# Side-chain swaps in a minibinder against a Bacteroidia cytochrome c

A lysine, its long hydrocarbon stem tipped with positive charge, projects from a helix in the binding site. The target is a Bacteroidia cytochrome c (mono- and diheme variants), and the binder is an 86-residue minibinder. Every structure and outcome here is a computed prediction, untested by experiment.

Target sequence: MRINKIAILLLAVALSACGGKGNSGQQQSEPTKQTSGNAVTETKSASADMSNHPGKKVYDSVCLACHMADGSGVPGMHPPLIDTDWVTGDKERLIKITLEGLSGKIEVKGEVYNSLMPPHSHLSDKQIADVLTYIRKSFGNNASEVTKEEVQNVRNDS

Starting binder: QNLPPKEAAKKLEEELRAALDEALKNGKSEEELLKIIMEYMGKLLKLFQKMKPGDPEEAKKLYEEYFKNLSKINLEYLEKFEAKNQ

Backbone model:
């Protein structure tokens, strides 16, 4: 439960909208919740087991507090990392946002987000590659890895 | 003493380290360490959002500095957890 804490008064700084509240508005009746072994999902092609991937530790250190352990984010405050083109789409854009941070208004899966994401340029190219690979292959995502060289190229190109 | 926000951020840094130390000593699970991490990184974000900087760029730089400091502590303690559970 997120809490009632919300908190942040919207004041001066960037925008302040914090708040996230129950998601009482977006629930779809999902009928399949049973059978953990044969669900409609046939989604056996789901994400790989990333629990030992080197990117998990980076994620937990740096991304977790805003995007949550399951990548769900906080509605209205921190976008989800699940099944969004921001994550599974253009790798260069994702790398650049991770290195440089992001501020201003964006829309993810129909919801508007306007919080500051701090830059992570203090992480090494390998750490960035590892965490972005972890994100792109976790949470139900199934996108290709990000290599250290791809990160290096984006860092050098900026 | 320096600016109040910087002092408050330094205190968060110390409290995070103490909380993670206690969790390791008490044999807490990785999930419990992650809850502590989430709590303190959230407190840092709230602190940044409440800062009244004379210069917005200065406030952003301070947030980035302490975000990095707490992130390094988070990584250090997750590595310690991993080493103790081998």
């Amino acid at each position: 439960m997120r809490i009632n804490k919300i908190a942040i008064l919207l004041l001066a700084v960037a925008l302040s909208a914090c708040g996230g509240k129950g998601n009482s508005g977006q629930q779809q009746s999902e009928p399949t919740k049973q059978t953990s072994g044969n669900a409609v999902t046939e989604t056996k092609s789901a994400s790989a087991d990333m629990s030992n991937h080197p990117g998990k530790k980076v994620y937990d250190s740096v991304c977790l507090a805003c995007h949550m352990a399951d990548g769900s984010g906080v509605p209205g405050m921190h976008p989800p990392l699940i099944d969004t083109d921001w994550v599974t789409g253009d790798k260069e854009r994702l790398i650049k946002i991770t290195l440089e941070g992001l501020s201003g208004k964006i829309e993810v899966k129909g919801e508007v987000y306007n919080s500051l994401m701090p830059p992570h340029s203090h992480l090494s190219d390998k750490q960035i590659a590892d965490v972005l690979t972890y994100i792109r292959k976790s949470f139900g995502n199934n996108a290709s890895e990000v290599t250290k060289e791809e990160v290096q190229n984006v860092r050098n190109d900026s | 003493q320096n600016l109040p926000p910087k002092e408050a951020a330094k205190k968060l840094e110390e409290e995070l380290r103490a909380a993670l130390d206690e969790a390791l000593k008490n044999g807490k699970s990785e999930e419990e360490l992650l809850k502590i991490i989430m709590e303190y990184m959230g407190k840092l974000l709230k602190l940044f959002q409440k800062m009244k900087p004379g210069d917005p760029e200065e406030a952003k730089k301070l947030y980035e500095e302490y975000f990095k400091n707490l992130s390094k502590i988070n990584l250090e303690y997750l590595e310690k957890f991993e080493a103790k559970n081998q």

Each step alters the current lead, the best binder so far.

## Step 1: I37->V + E82->Y

Problem: Binder I37, on helix 2, grazes target D60, while binder E82, on helix 3, forms a salt bridge with target K57. What happens with valine and tyrosine?

Solution: The variant scores below the start. It has no reliable pose; the lost charge pairing may matter, but neither swap is tested alone.

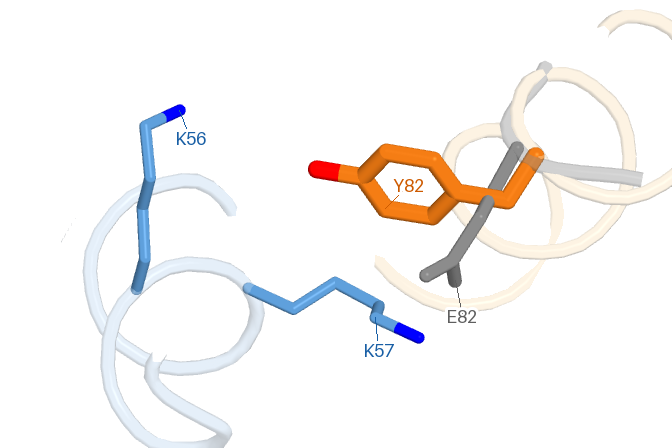
E82->Y overlaid on the earlier pose, with the old side chain gray, the new one orange and target K56 and K57 blue. Each close-up shows one of several predicted models, with close polar atoms joined by dashes; the text follows the consensus of the predictions, so the two can differ.

## Step 2: M41->V

Problem: Binder M41, on helix 2, rests against target A65. How does valine compare?

Solution: It gives a poorer predicted binder, with uncertain placement. Short, branched valine may lack methionine's reach.

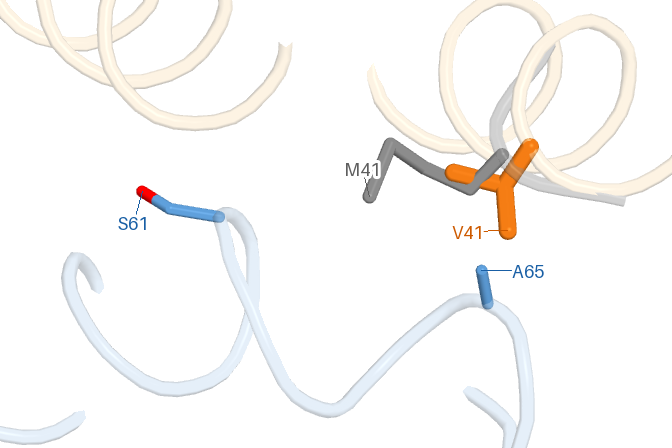
M41->V on the earlier pose, beside target S61 and A65.

## Step 3: I37->W + L75->Y

Problem: Binder I37 brushes target D60, and binder L75, on helix 3, lies against target K57. What do aromatic replacements do?

Solution: Together they are predicted to destabilize the complex. No dependable pose emerges, so crowding by the rings is only a guess.

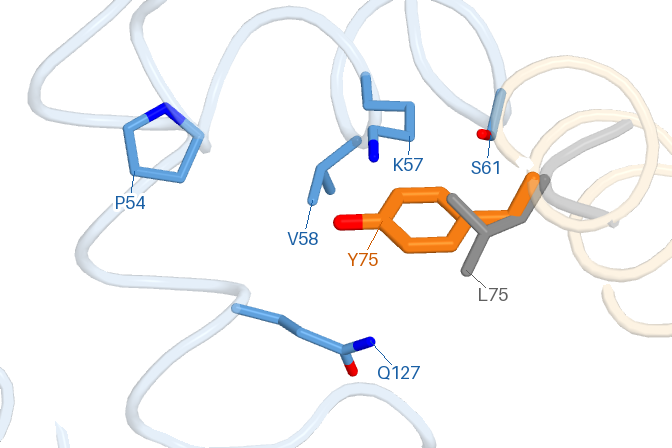
L75->Y on the earlier pose, near target K57, V58 and S61.

## Step 4: F67->L

Problem: Binder F67, on helix 3, nestles among target V62, P118 and H120. How does leucine fare there?

Solution: Leucine scores below the current lead. Its contacts are unresolved, but it may cover less surface than a flat ring.

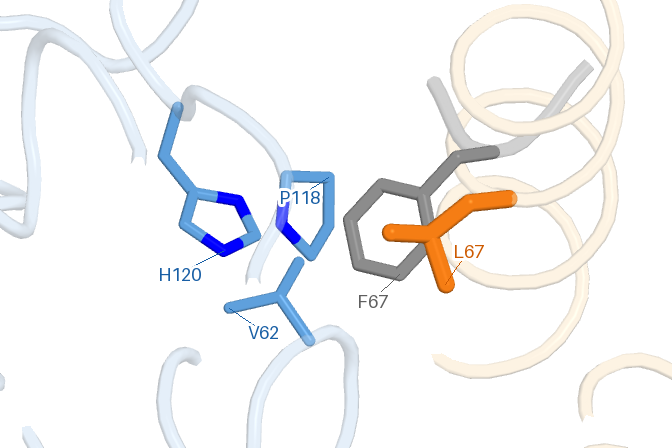
F67->L with target V62, P118 and H120.

## Step 5: K68->L

Problem: Binder K68, on helix 3, leans on target H122. What follows from an uncharged leucine?

Solution: The prediction is about level, and the start remains the current lead. The charge seems to matter little, though the pose is uncertain.

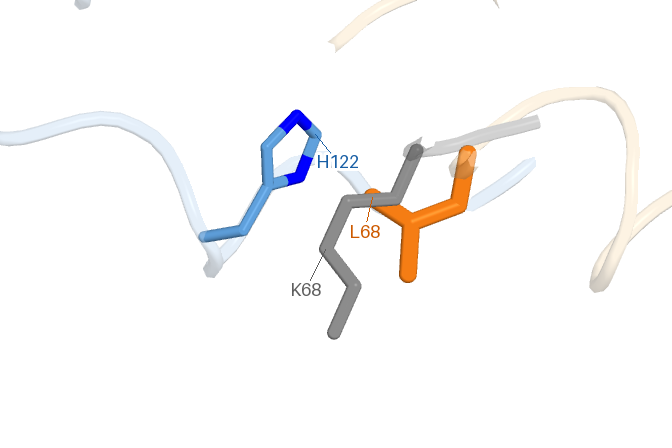
K68->L beside target H122.

## Step 6: E79->D

Problem: Binder E79, on helix 3, touches target K57. What does shortening this acid by one carbon do?

Solution: The swap is predicted to stabilize the complex greatly and is carried forward. D79 keeps the contact and adds a salt bridge with target K57. The shorter side chain probably holds its carboxylate better placed for the lysine's amine.

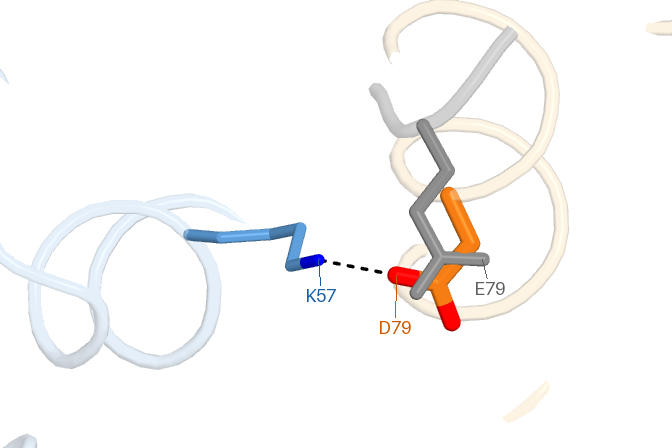
E79->D beside target K57.

## Step 7: N74->L + L75->K

Problem: Binder N74, on helix 3, touches target S61 and hydrogen-bonds to its backbone. Binder L75 now meets target K57 and S61. How do leucine and lysine compare?

Solution: They make a far poorer predicted binder, without a trustworthy pose. Leucine's side chain cannot hydrogen-bond, and lysine may repel target K57; either could be responsible.

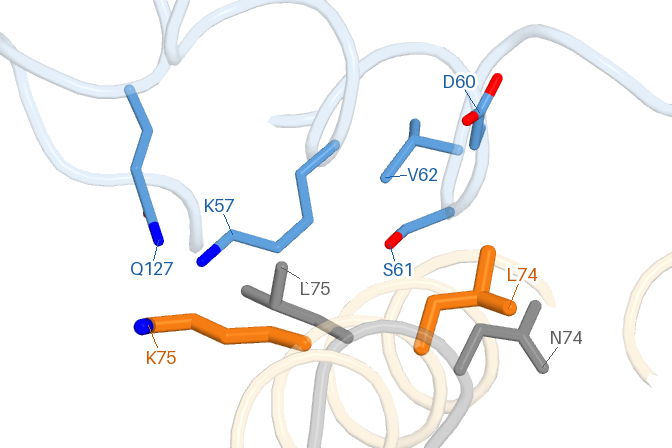
N74->L + L75->K on the earlier pose, near target K57, D60 and S61.

## Step 8: L75->S

Problem: What if binder L75, against target K57 and S61, becomes a small, polar serine?

Solution: The design scores far below the current lead. Its placement is unclear, but serine probably cannot cover the target lysine's stem as leucine does.

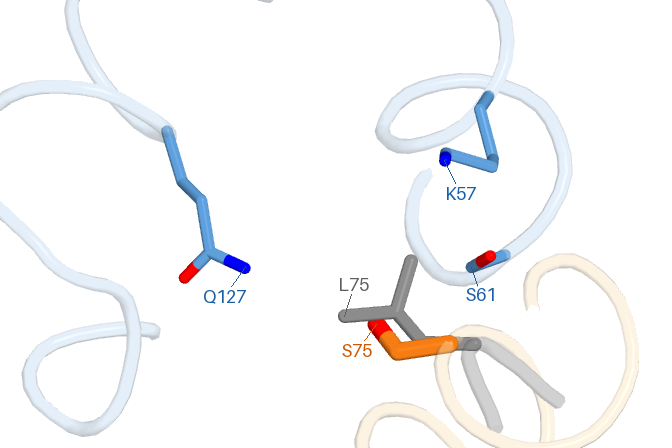
L75->S on the earlier pose, with target K57, S61 and Q127.

## Step 9: F67->M

Problem: Binder F67 still contacts target V62, P118 and H120. What does flexible methionine do?

Solution: It is predicted to destabilize the complex severely. M67 retains only target P118, suggesting that hydrophobicity alone cannot replace the ring's shape.

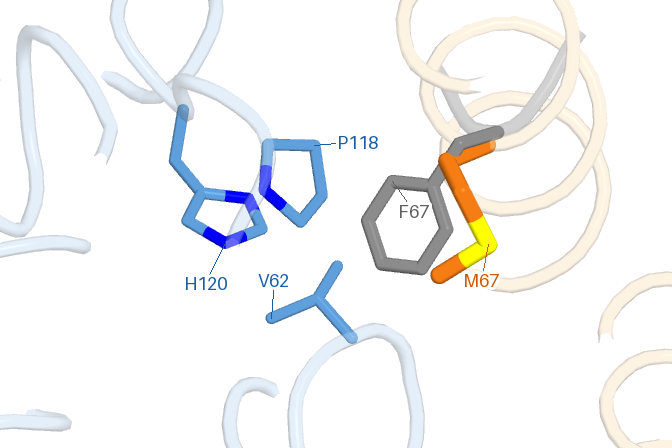
F67->M with target V62, P118 and H120.

## Step 10: N74->M

Problem: Binder N74 hydrogen-bonds to the backbone of target S61. How does methionine fare in its place?

Solution: A far poorer predicted binder results, with no settled pose. Losing the amide's hydrogen bond is a likely cause.

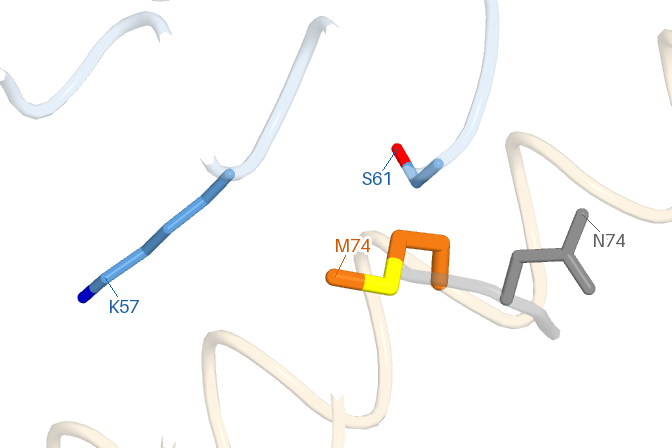
N74->M near target K57 and S61.

## Step 11: F48->Y

Problem: Binder F48, on helix 2, has no consistent target contact in the current lead. What does adding a hydroxyl do?

Solution: The variant scores above the current lead and replaces it. Y48 settles against target L116, as F48 did at the start. No new hydrogen bond appears, so the hydroxyl's role is unexplained.

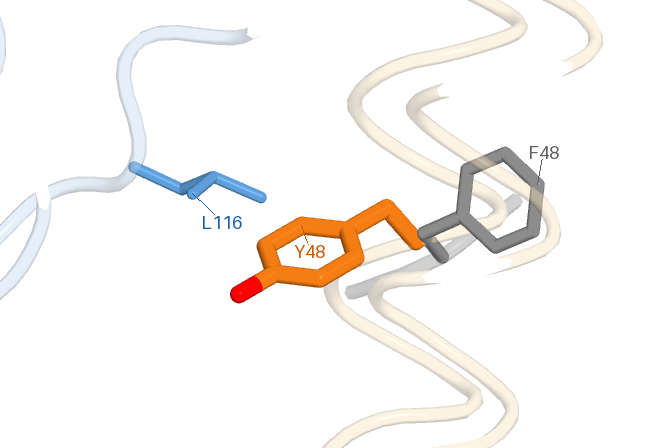
F48->Y beside target L116.

## Step 12: L45->Y

Problem: Binder L45, on helix 2, only skims target H78. What comes of a larger tyrosine?

Solution: Predicted stability is essentially unchanged, so the current lead stays. Y45 lies against target loop residues M77 and H78, yet this added contact brings no evident gain.

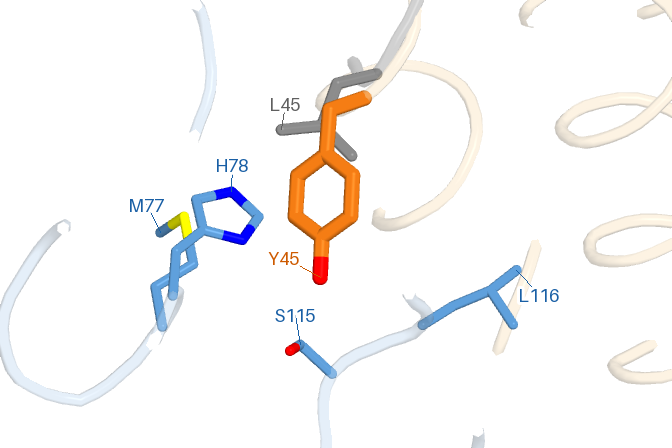
L45->Y with target M77, H78, S115 and L116.

## Step 13: L45->Y + F67->H

Problem: Binder L45 grazes target H78, and binder F67 now touches target P118 and H120. How do tyrosine and histidine fare together?

Solution: The pair is predicted to stabilize the complex, and both are kept. Y45 meets target M77 and H78, while H67 touches target P118 and hydrogen-bonds to the backbone of target V62. Binder S71 loses a hydrogen bond to target H122. Since Y45 alone is neutral, histidine's polar ring probably makes the difference, though it may need Y45 alongside.

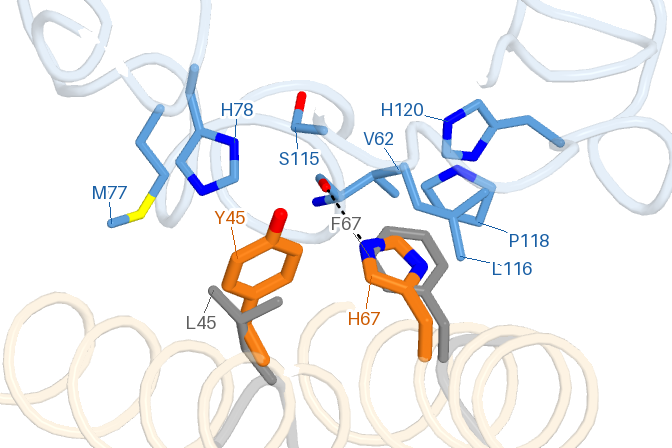
L45->Y + F67->H with target V62, M77, H78 and P118.

## Step 14: H67->N + D79->A

Problem: Binder H67 engages target V62 and P118, and binder D79 pairs with target K57. What happens with asparagine and alanine?

Solution: This variant scores far below the current lead. N67 keeps target P118 but lacks the hydrogen bond, and A79 makes no lasting contact. The pose shifts: binder L34 leaves target L64, and binder L75 and L78 leave target K57, which now forms a salt bridge with binder E30 and rests against binder E82. Both lost polar links may have held the binder in register.

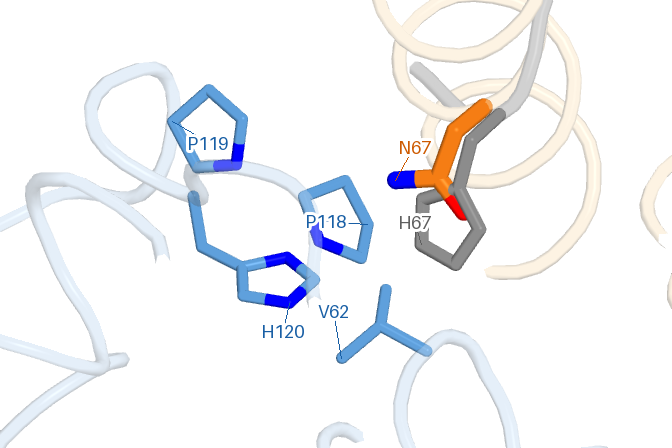
H67->N with target V62, P118, P119 and H120.

## Step 15: N74->M

Problem: Binder N74 still hydrogen-bonds to target S61. What does methionine do with Y45, Y48 and H67 now in the binder?

Solution: Again it is predicted to destabilize the complex greatly. The pose is unreliable, but the repetition supports a need for the amide.

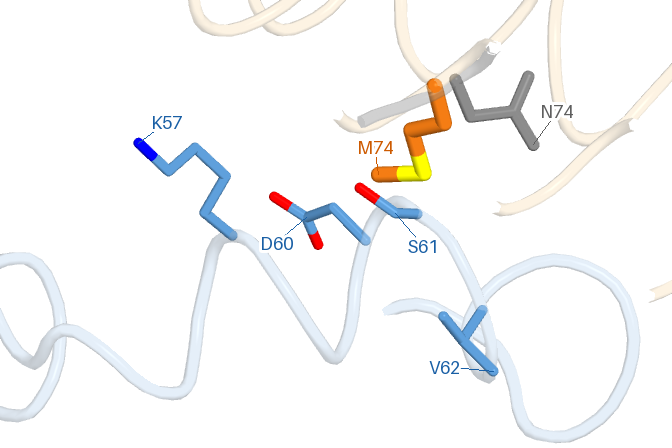
N74->M on the earlier pose, near target K57, D60, S61 and V62.

## Step 16: Y48->F

Problem: Binder Y48 rests on target L116. What does removing its hydroxyl do?

Solution: The two designs score about alike, and Y48 stays. The pose shifts, but F48 also reaches target L116. Alongside step 11, this suggests that ring contact matters more than the hydroxyl.

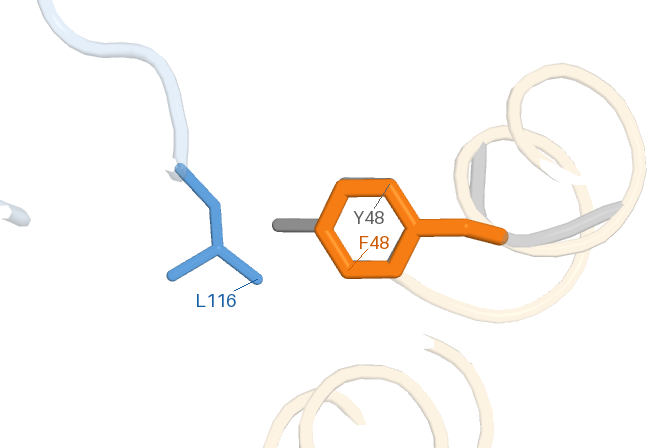
Y48->F beside target L116, with the old binder overlaid on the new pose.

## The resulting design

The best design carries L45->Y + F48->Y + F67->H + E79->D. It scores far above the start, with a confidently predicted interface.

Final binder: QNLPPKEAAKKLEEELRAALDEALKNGKSEEELLKIIMEYMGKLYKLYQKMKPGDPEEAKKLYEEYHKNLSKINLEYLDKFEAKNQ

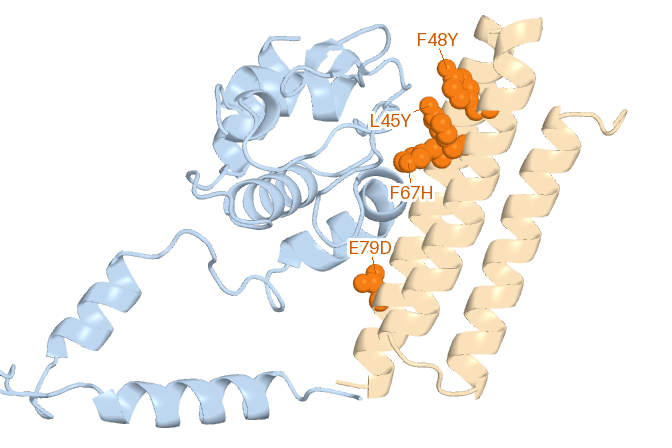
The final complex, with the target pale blue, the binder pale orange and side chains that differ from the start as orange spheres.

## What this target wants

On binder helix 3, the predictions favor aspartate at 79 to pair with target K57, and leucine at 75 to lie against that lysine. They also favor hydrogen bonds to the target backbone, from asparagine at 74 to S61 and from histidine at 67 to V62, the latter tested only alongside binder Y45.

On helix 2, they favor methionine over valine at 41, against target A65, and an aromatic ring at 48 that reaches target L116. Tyrosine at 45 is accommodated by target M77 and H78.

The predictions argue against methionine at binder position 74, serine at 75, and leucine or methionine at 67. Variants removing the acid at 79 or 82 also score below their leads, although each carries a second swap.